The binder covers a long, mostly helical surface of CbpM, a bacterial chaperone modulatory protein. Hydrophobic side chains, including several methionines, line this surface, with charged residues along its edges. The starting binder is an 88-residue miniprotein with four helices. All structures and binding effects described here come from computer prediction, not from measurement.

Target sequence: MEKDVWTVREVVEILNIDEEFIAALQREDIITLMRDDSRGGNLLRRQEIDKIRVAKVLVEDMDINLPGVEVILGMRQNMIDMRRQFDDILKDLADEIRRMFEQGP

Starting binder sequence: SKILDFLLKLLEDNFEEVKEFVKIVKNPEFLFRVLFFLYKENPLDEAKEKFGFDEEELEEVEKILEKEFREIKKEFIKELKKMFKKKK

Co-folded model of the target and the binder:
């Protein structure tokens, strides 16, 4: 079975974050936990883990409060949903960098 | 610029969220900094995973993105202010 869900404990270890931070995000409805008693209770899907990783940067590095984090993560999701336009920009950038490094040294 | 066009479309499509963010922090320039952070996340991941860029190449990707964002900053803030005027 391909791993798509993690326990809260696993995420704490993977991201090196406080369990209380995850609980705070849940209380503010920024992330959603899945419940599966057969697998140890509360679980997080990959996309929720990605949100927690980004939220950590926003709070710790940019000093943004949790209401602001919620707004920013919403904008992040919409940016992902605009993927086609974003992919075109990424391709142009990658081509530029590749040319730069193929021409030098 | 394609990056400016992308950011402006993102703001227009999510104007209510943008209004709430600006209200909370009261600083449009801070919004621009946050958008840079969000925007660069995917190009750096793609450069590493799809194109196999090493650490030095990833630093150059970030520098190019940083330069492009600096070049559009004034126009971005100008257009953002126009959006607040139009959508009241």
């Amino acid at each position: 079975m391909e791993k798509d869900v993690w326990t809260v404990r696993e995420v704490v270890e993977i991201l090196n974050i406080d369990e209380e931070f995850i609980a705070a995000l849940q209380r503010e409805d920024i992330i959603t936990l899945m419940r599966d008693d057969s697998r140890g209770g509360n679980l997080l899907r990959r996309q929720e883990i990605d949100k927690i990783r980004v939220a950590k940067v926003l709070v710790e590095d940019m000093d943004i409060n949790l209401p602001g984090v919620e707004v920013i993560l919403g904008m992040r999701q919409n940016m992902i949903d605009m993927r086609r336009q974003f992919d075109d920009i990424l391709k142009d950038l990658a081509d530029e960098i590749r040319r730069m490094f193929e021409q030098g040294p | 610029s394609k990056i400016l066009d992308f950011l402006l479309k993102l703001l227009e499509d999510n104007f209510e969220e943008v209004k709430e963010f600006v209200k909370i922090v009261k600083n449009p320039e801070f919004l621009f900094r946050v958008l840079f952070f969000l925007y660069k996340e995917n190009p750096l991941d793609e450069a590493k995973e799809k194109f196999g860029f090493d650490e030095e190449e990833l630093e150059e990707v970030e520098k190019i993105l940083e330069k492009e964002f600096r070049e559009i900053k004034k126009e971005f803030i100008k257009e953002l202010k126009k959006m607040f005027k139009k959508k009241k």

Every mutation is in the binder, and each variant is made from, and compared with, the best design so far.

Problem: How does F51K+E60K, which puts lysines in helices 3 and 4, affect the starting design?

Solution: Predicted affinity decreases, and the starting design stays. Binder Phe51 originally packs against target Ala94, and binder Glu60 against target Phe101. The variant has no reliable modelled pose, so its contacts cannot be read. Trading an aromatic ring for a charge may be costly, but the charge reversal at position 60 could also be responsible.

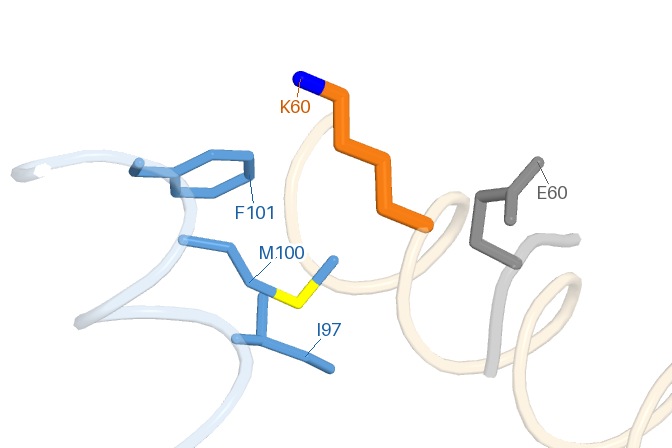
E60K is shown near target Ile97, Met100 and Phe101, with the old side chain gray, the new one orange and target residues blue. In every panel, a dashed line is a polar contact in that particular model; the text follows the consensus of the predictions, so the two can differ.

Problem: What happens with E17I+P43A, in helices 2 and 3?

Solution: Predicted affinity increases greatly, and both mutations are carried forward. Binder Glu17 only grazes target Val71, whereas Ile17 packs against target Met75, plausibly a better match for this nonpolar patch. Binder Phe21 also gains contact with that methionine. Ala43 gives up most of the proline's contact with target Phe86 and Leu90, though alanine generally suits a helix better. Either mutation could contribute.

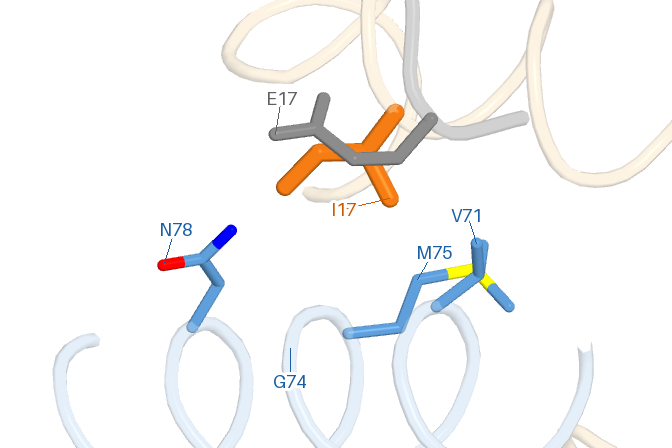
E17I is shown with target Val71, Gly74, Met75 and Asn78.

Problem: What does L31Y+L35F do by placing two aromatic rings in helix 3?

Solution: It is predicted to weaken binding sharply and is discarded. Neither binder leucine has much target contact at this stage. Phe35 now rests on target Met75, and Tyr31 just brushes it. Elsewhere, binder Glu49 loses its salt bridge to target Arg46, and binder Glu60 loses contact with target Ile97 and Met100. The larger rings may disturb how the binder's helices sit.

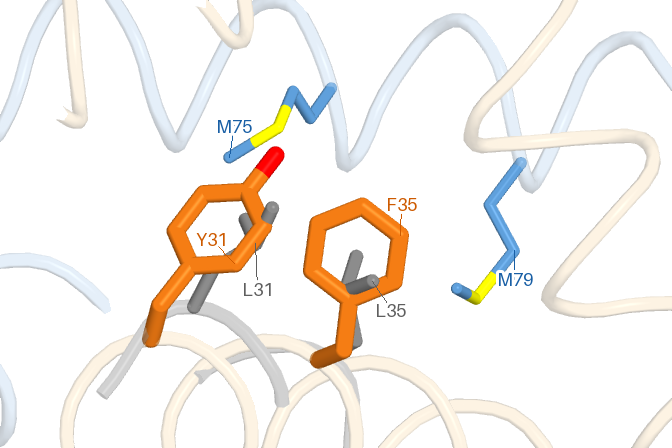
L35F and L31Y are shown with target Met75 and Met79.

Problem: How does E60D+L65Y, within helix 4, compare?

Solution: The predicted effect is strongly negative, so neither mutation is kept. Beforehand, binder Glu60 lies against target Ile97, Met100 and Phe101, and binder Leu65 against target Leu93. No dependable complex emerges for the variant. Aspartate keeps the charge but shortens the chain available for packing, while tyrosine may be too bulky for the leucine's place.

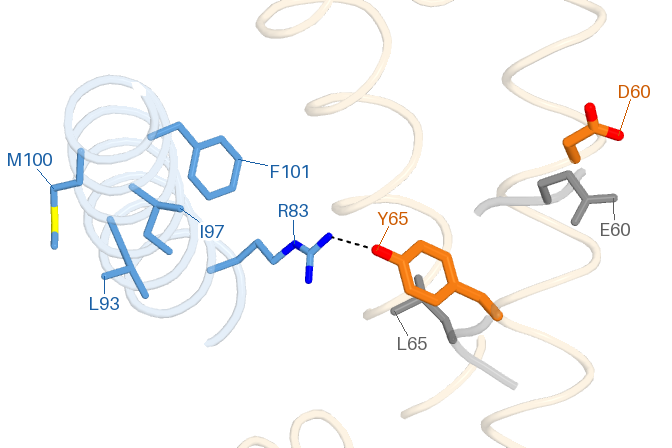
E60D and L65Y are shown with target Arg83, Leu93, Ile97, Met100 and Phe101.

Problem: What follows from V34I+F51Y, two modest enlargements in helix 3?

Solution: The pair is expected to help and becomes the best design so far. Binder Ile34 keeps the valine's contact with target Ile72 and also reaches target Ile64. Binder Tyr51 stays on target Leu90 and Ala94 while exchanging Lys91 for Arg98. Its ring preserves the packing, and its hydroxyl may suit this charged edge, although the two mutations' effects cannot be separated.

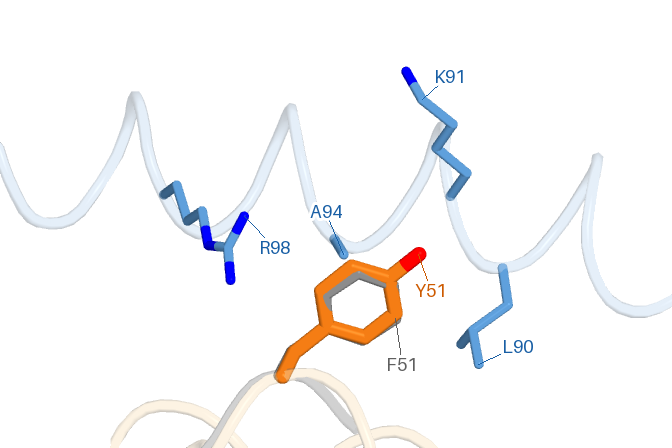
F51Y is shown with target Leu90, Lys91, Ala94 and Arg98.

Problem: How does the design respond to L38F+E57Q, in helices 3 and 4?

Solution: Predicted affinity decreases steeply, and the variant is dropped. Binder Phe38 retains the leucine's contacts with target Ile72, Arg76 and Met79 and adds Val54. However, neighboring binder Phe37 loses target Val54 and Leu58, suggesting that the new ring crowds it out. Binder Gln57 touches target Ile97 and Phe101 as the glutamate does, though the loss of charge could still matter.

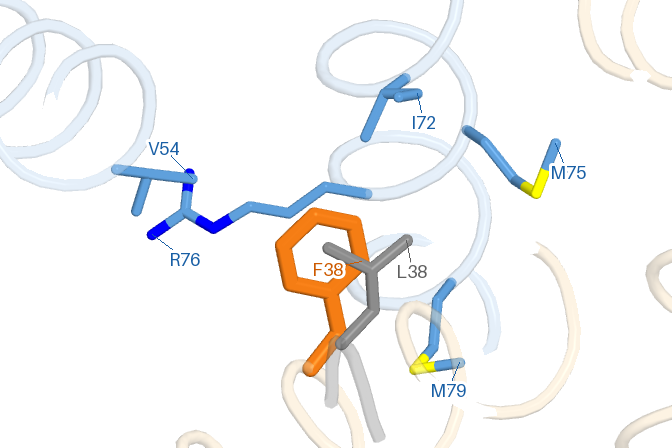
L38F is shown with target Val54, Ile72, Met75, Arg76 and Met79.

Problem: What is the effect of L11F+I34V+N42I, in helices 1 and 3?

Solution: The predicted effect is positive, and all three are adopted. Binder Phe11 settles against target Met75, which the leucine hardly reaches. Binder Asn42 contacts only target Phe86, whereas Ile42 adds Met79 and Ile80, putting a nonpolar side chain in nonpolar surroundings. Restoring binder Val34 gives up target Ile64 but keeps Ile72, so the larger isoleucine appears dispensable.

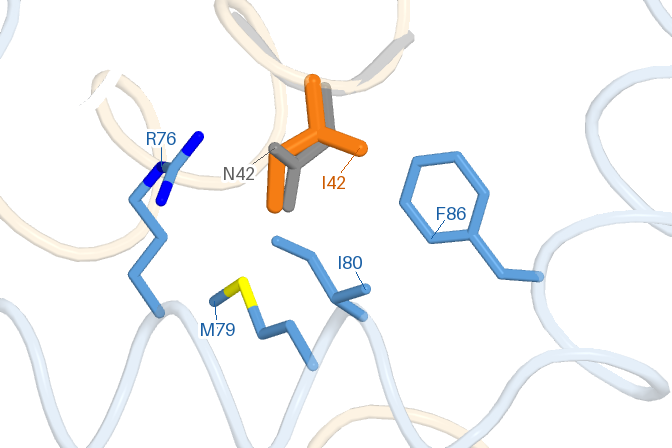
N42I is shown with target Arg76, Met79, Ile80 and Phe86.

Problem: What comes of changing three acidic residues in helix 3 through E41D+D45Q+E46K?

Solution: This variant is predicted to strengthen binding and becomes the best design so far. Binder Asp41 preserves the salt bridge to target Arg53. Binder Asp45 pairs with target Arg46 but sits close to Asp50, a like charge; Gln45 gives up that pairing and hydrogen-bonds to Asp50.

Similarly, binder Glu46 pairs with target Arg83 but lies near Asp87. Lys46 instead forms a salt bridge with Asp87, keeps contact with target Phe86 and adds Leu90. Relief of both repulsions is a plausible explanation.

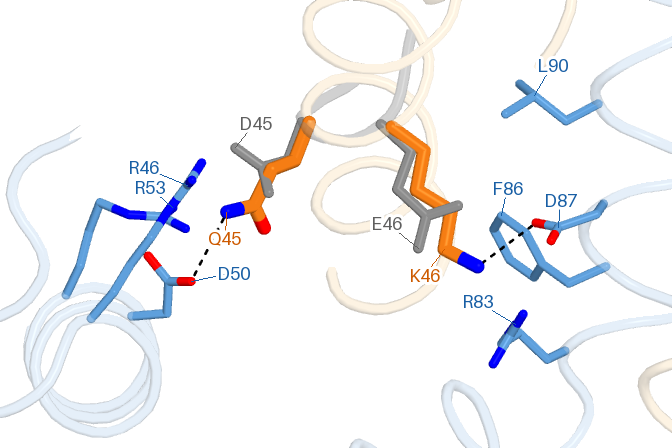
E46K and D45Q are shown with target Arg46, Asp50, Arg53, Arg83, Phe86, Asp87 and Leu90.

Problem: How does F11M+D41T+K46L, in helices 1 and 3, fare?

Solution: It is expected to hurt considerably and is set aside. Binder Met11 still meets target Met75, and binder Leu46 still meets target Phe86 and Leu90. But the salt bridges from binder positions 41 and 46 to target Arg53 and Asp87 vanish, along with binder Gln45's hydrogen bond to target Asp50. Packing alone seems unable to replace these polar interactions.

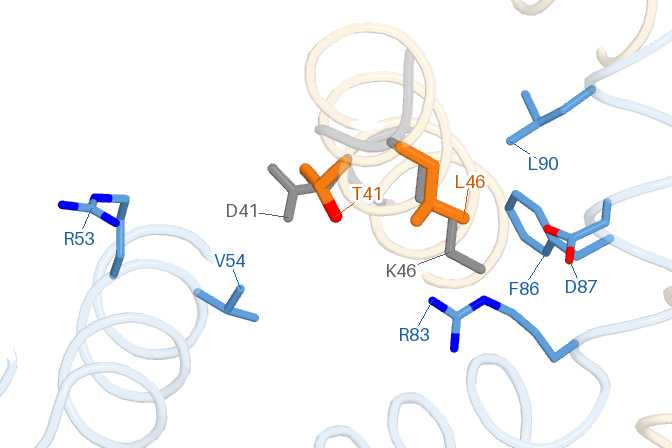
K46L and D41T are shown with target Arg53, Val54, Arg83, Phe86, Asp87 and Leu90.

Problem: What does D41H+Y51Q, both in helix 3, do?

Solution: The variant is far inferior by the predicted score and is not kept. It removes the binder carboxylate that pairs with target Arg53 and the ring that lies across target Leu90, Ala94 and Arg98. Either loss could matter, but the modelled placement is too uncertain to show what the new side chains do.

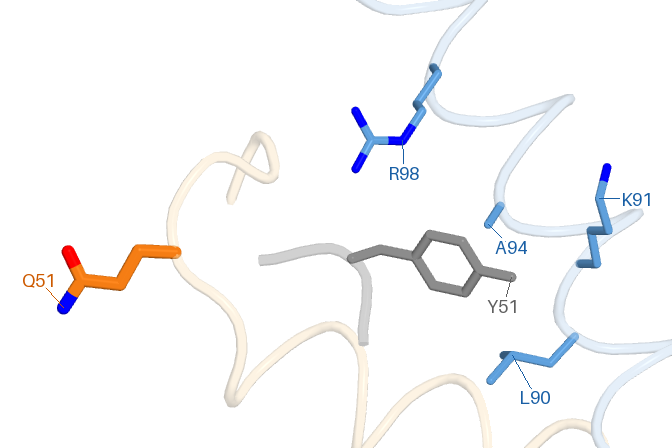
Y51Q is overlaid on the earlier design's pose, with target Leu90, Lys91, Ala94 and Arg98.

Problem: What results from V18L+F21N+F53H, in helix 2 and the loop after helix 3?

Solution: Predicted affinity decreases, leaving the best design so far unchanged. Binder Leu18 makes fuller contact with target Met75 than the valine does. However, binder Asn21 loses the phenylalanine's packing on target Ile72 and Met75, and binder Leu10 and Phe11 also leave Met75. Binder His53 keeps the contacts with target Ala94 and Ile97. Both replacements for phenylalanine are more polar, which may suit these hydrophobic patches poorly.

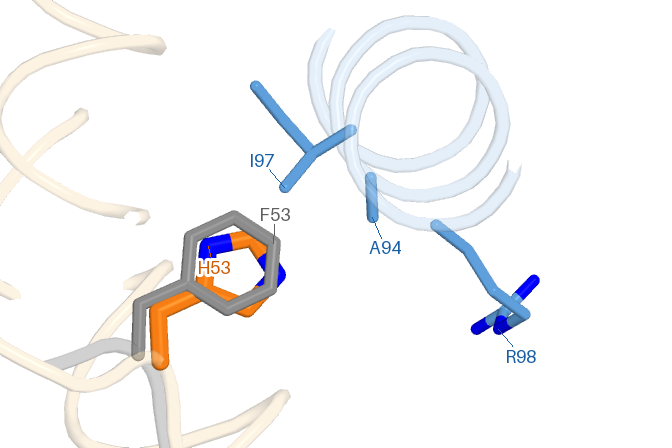
F53H is shown with target Ala94, Ile97 and Arg98.

Problem: How does D5E+L7Q+V34G, in helices 1 and 3, affect the design?

Solution: The predicted effect is severely negative, and the variant is rejected without a trustworthy pose to inspect. Beforehand, binder Asp5 and Leu7 only skim target Gln85 and Met79, respectively, while binder Val34 packs against target Ile72. Glycine removes that side chain and tends to destabilize helices. Glutamine at position 7 might also disturb the binder's own packing.

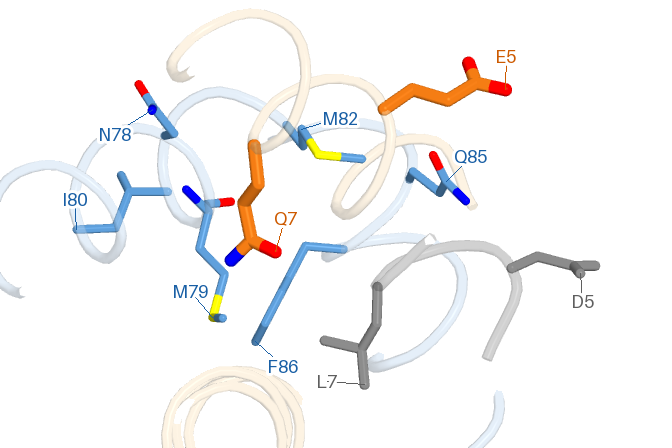
D5E and L7Q are overlaid on the earlier design's pose, with target Asn78, Met79, Ile80, Met82, Gln85 and Phe86.

Problem: What happens with E20L+Y39W+D41W, in helices 2 and 3?

Solution: It is predicted to weaken binding greatly, so none of the three stays. In the best design so far, binder Glu20 touches target Val71, binder Tyr39 rests on target Met79 and Phe86, and binder Asp41 pairs with target Arg53. The variant cannot be placed with confidence. Its tryptophans may be too large, and Trp41 cannot supply the salt bridge.

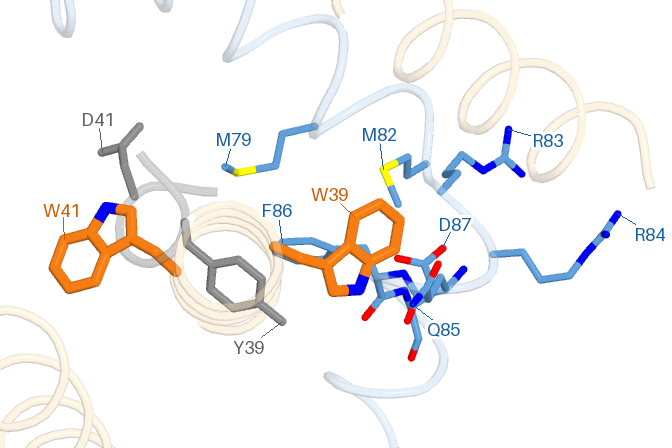
Y39W and D41W are overlaid on the earlier design's pose, with target residues including Met79, Met82, Arg83, Phe86 and Asp87.

Problem: What is the effect of the β-branched residues in E20V+Y39I+Y51T?

Solution: They are expected to hurt and are not carried forward. Binder Val20 keeps target Val71, and binder Ile39 keeps target Met79 and Phe86. The clearest local loss is at binder position 51, where threonine leaves target Leu90 and scarcely reaches Ala94 and Arg98. This again suggests a preference for a ring there, though binder Ile17 also loses target Met75.

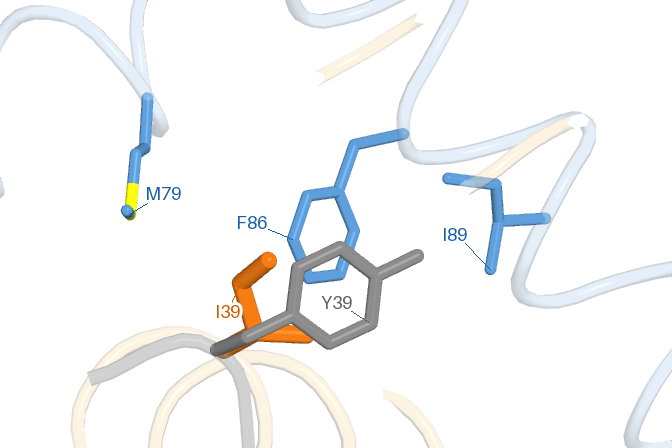
Y39I is shown with target Met79, Phe86 and Ile89.

Problem: How does L7V+F21V+I64L, spread over helices 1, 2 and 4, compare?

Solution: Predicted affinity is essentially unchanged, and the best design so far stands. Binder Val7 loses only a marginal contact with target Met79. Binder Val21 still reaches target Ile72 and Met75, and binder Leu64 keeps target Leu93 and Ile97 while adding Glu96. These hydrophobic swaps appear tolerated together, despite some lost packing elsewhere.

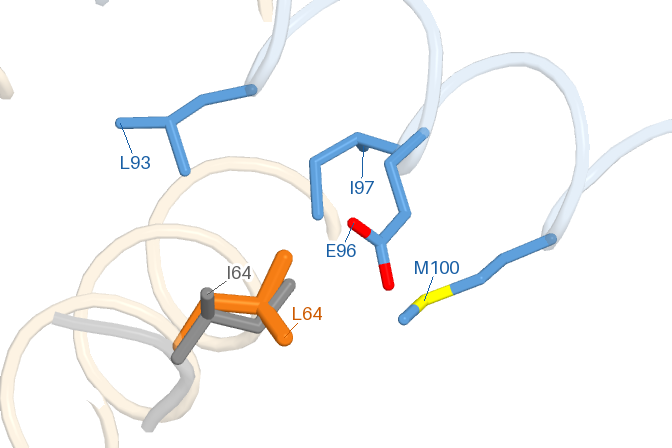
I64L is shown with target Leu93, Glu96, Ile97 and Met100.

Problem: What does L10F+F21A, in helices 1 and 2, do?

Solution: The predicted effect is neutral, so the pair is not adopted. Binder Phe10 covers the same target residues as the leucine: Met75, Asn78, Met79 and Met82. Binder Ala21 loses target Ile72 but keeps Met75. Position 21 therefore seems not to need a ring, although Phe10 might be compensating.

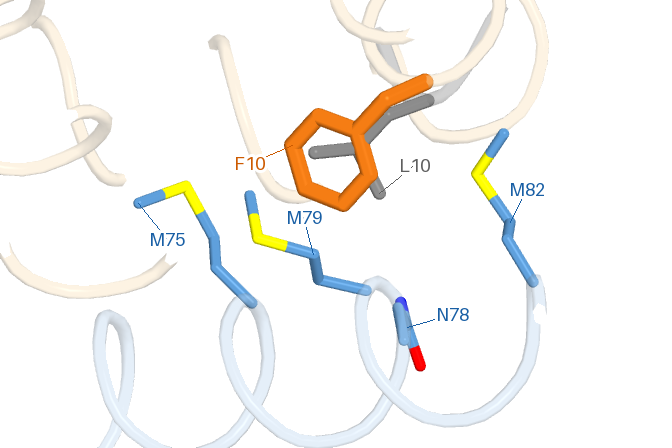
L10F is shown with target Met75, Asn78, Met79 and Met82.

The overall best design carries L11F+E17I+E41D+N42I+P43A+D45Q+E46K+F51Y. Its predicted affinity is far higher than that of the starting design, and its interface is modelled with confidence.

Final binder sequence: SKILDFLLKLFEDNFEIVKEFVKIVKNPEFLFRVLFFLYKDIALQKAKEKYGFDEEELEEVEKILEKEFREIKKEFIKELKKMFKKKK

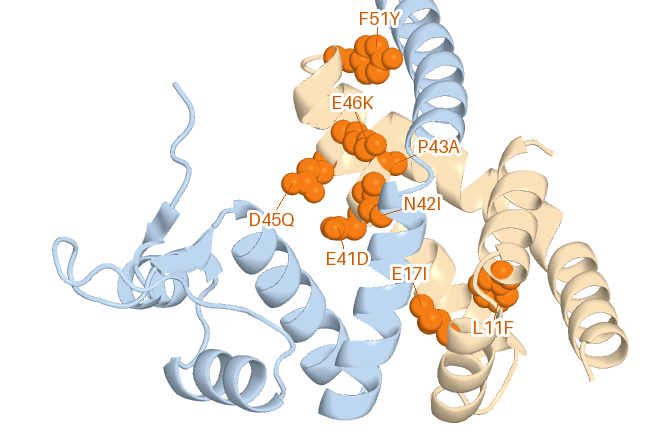
The final complex shows the target in pale blue and the binder in pale orange, with side chains that differ from the start as orange spheres.

The predictions favor hydrophobic coverage of target Ile72, Met75, Met79, Met82 and Phe86. Binder Phe6, Leu10, Phe11, Ile17, Val34, Leu38, Tyr39 and Ile42 supply it, together with a nonpolar residue of flexible size at position 21. Binder Phe37 covers target Val54 and Leu58. Farther along, the predictions favor an aromatic residue at binder position 51, against target Leu90 and Ala94, and retention of the helix 4 packing on target Leu93, Ile97 and Phe101, including binder Glu60.

At the polar edge, they favor an acid at binder position 41 for target Arg53, a neutral hydrogen-bonding residue at 45 for target Asp50, and lysine at 46 for target Asp87. Because mutations are tested in groups, these individual preferences remain inferences. The predictions argue against removing those salt bridges, placing polar residues on hydrophobic patches, putting glycine at binder position 34, and adding bulk at binder positions 31, 35, 38, 39 or 65.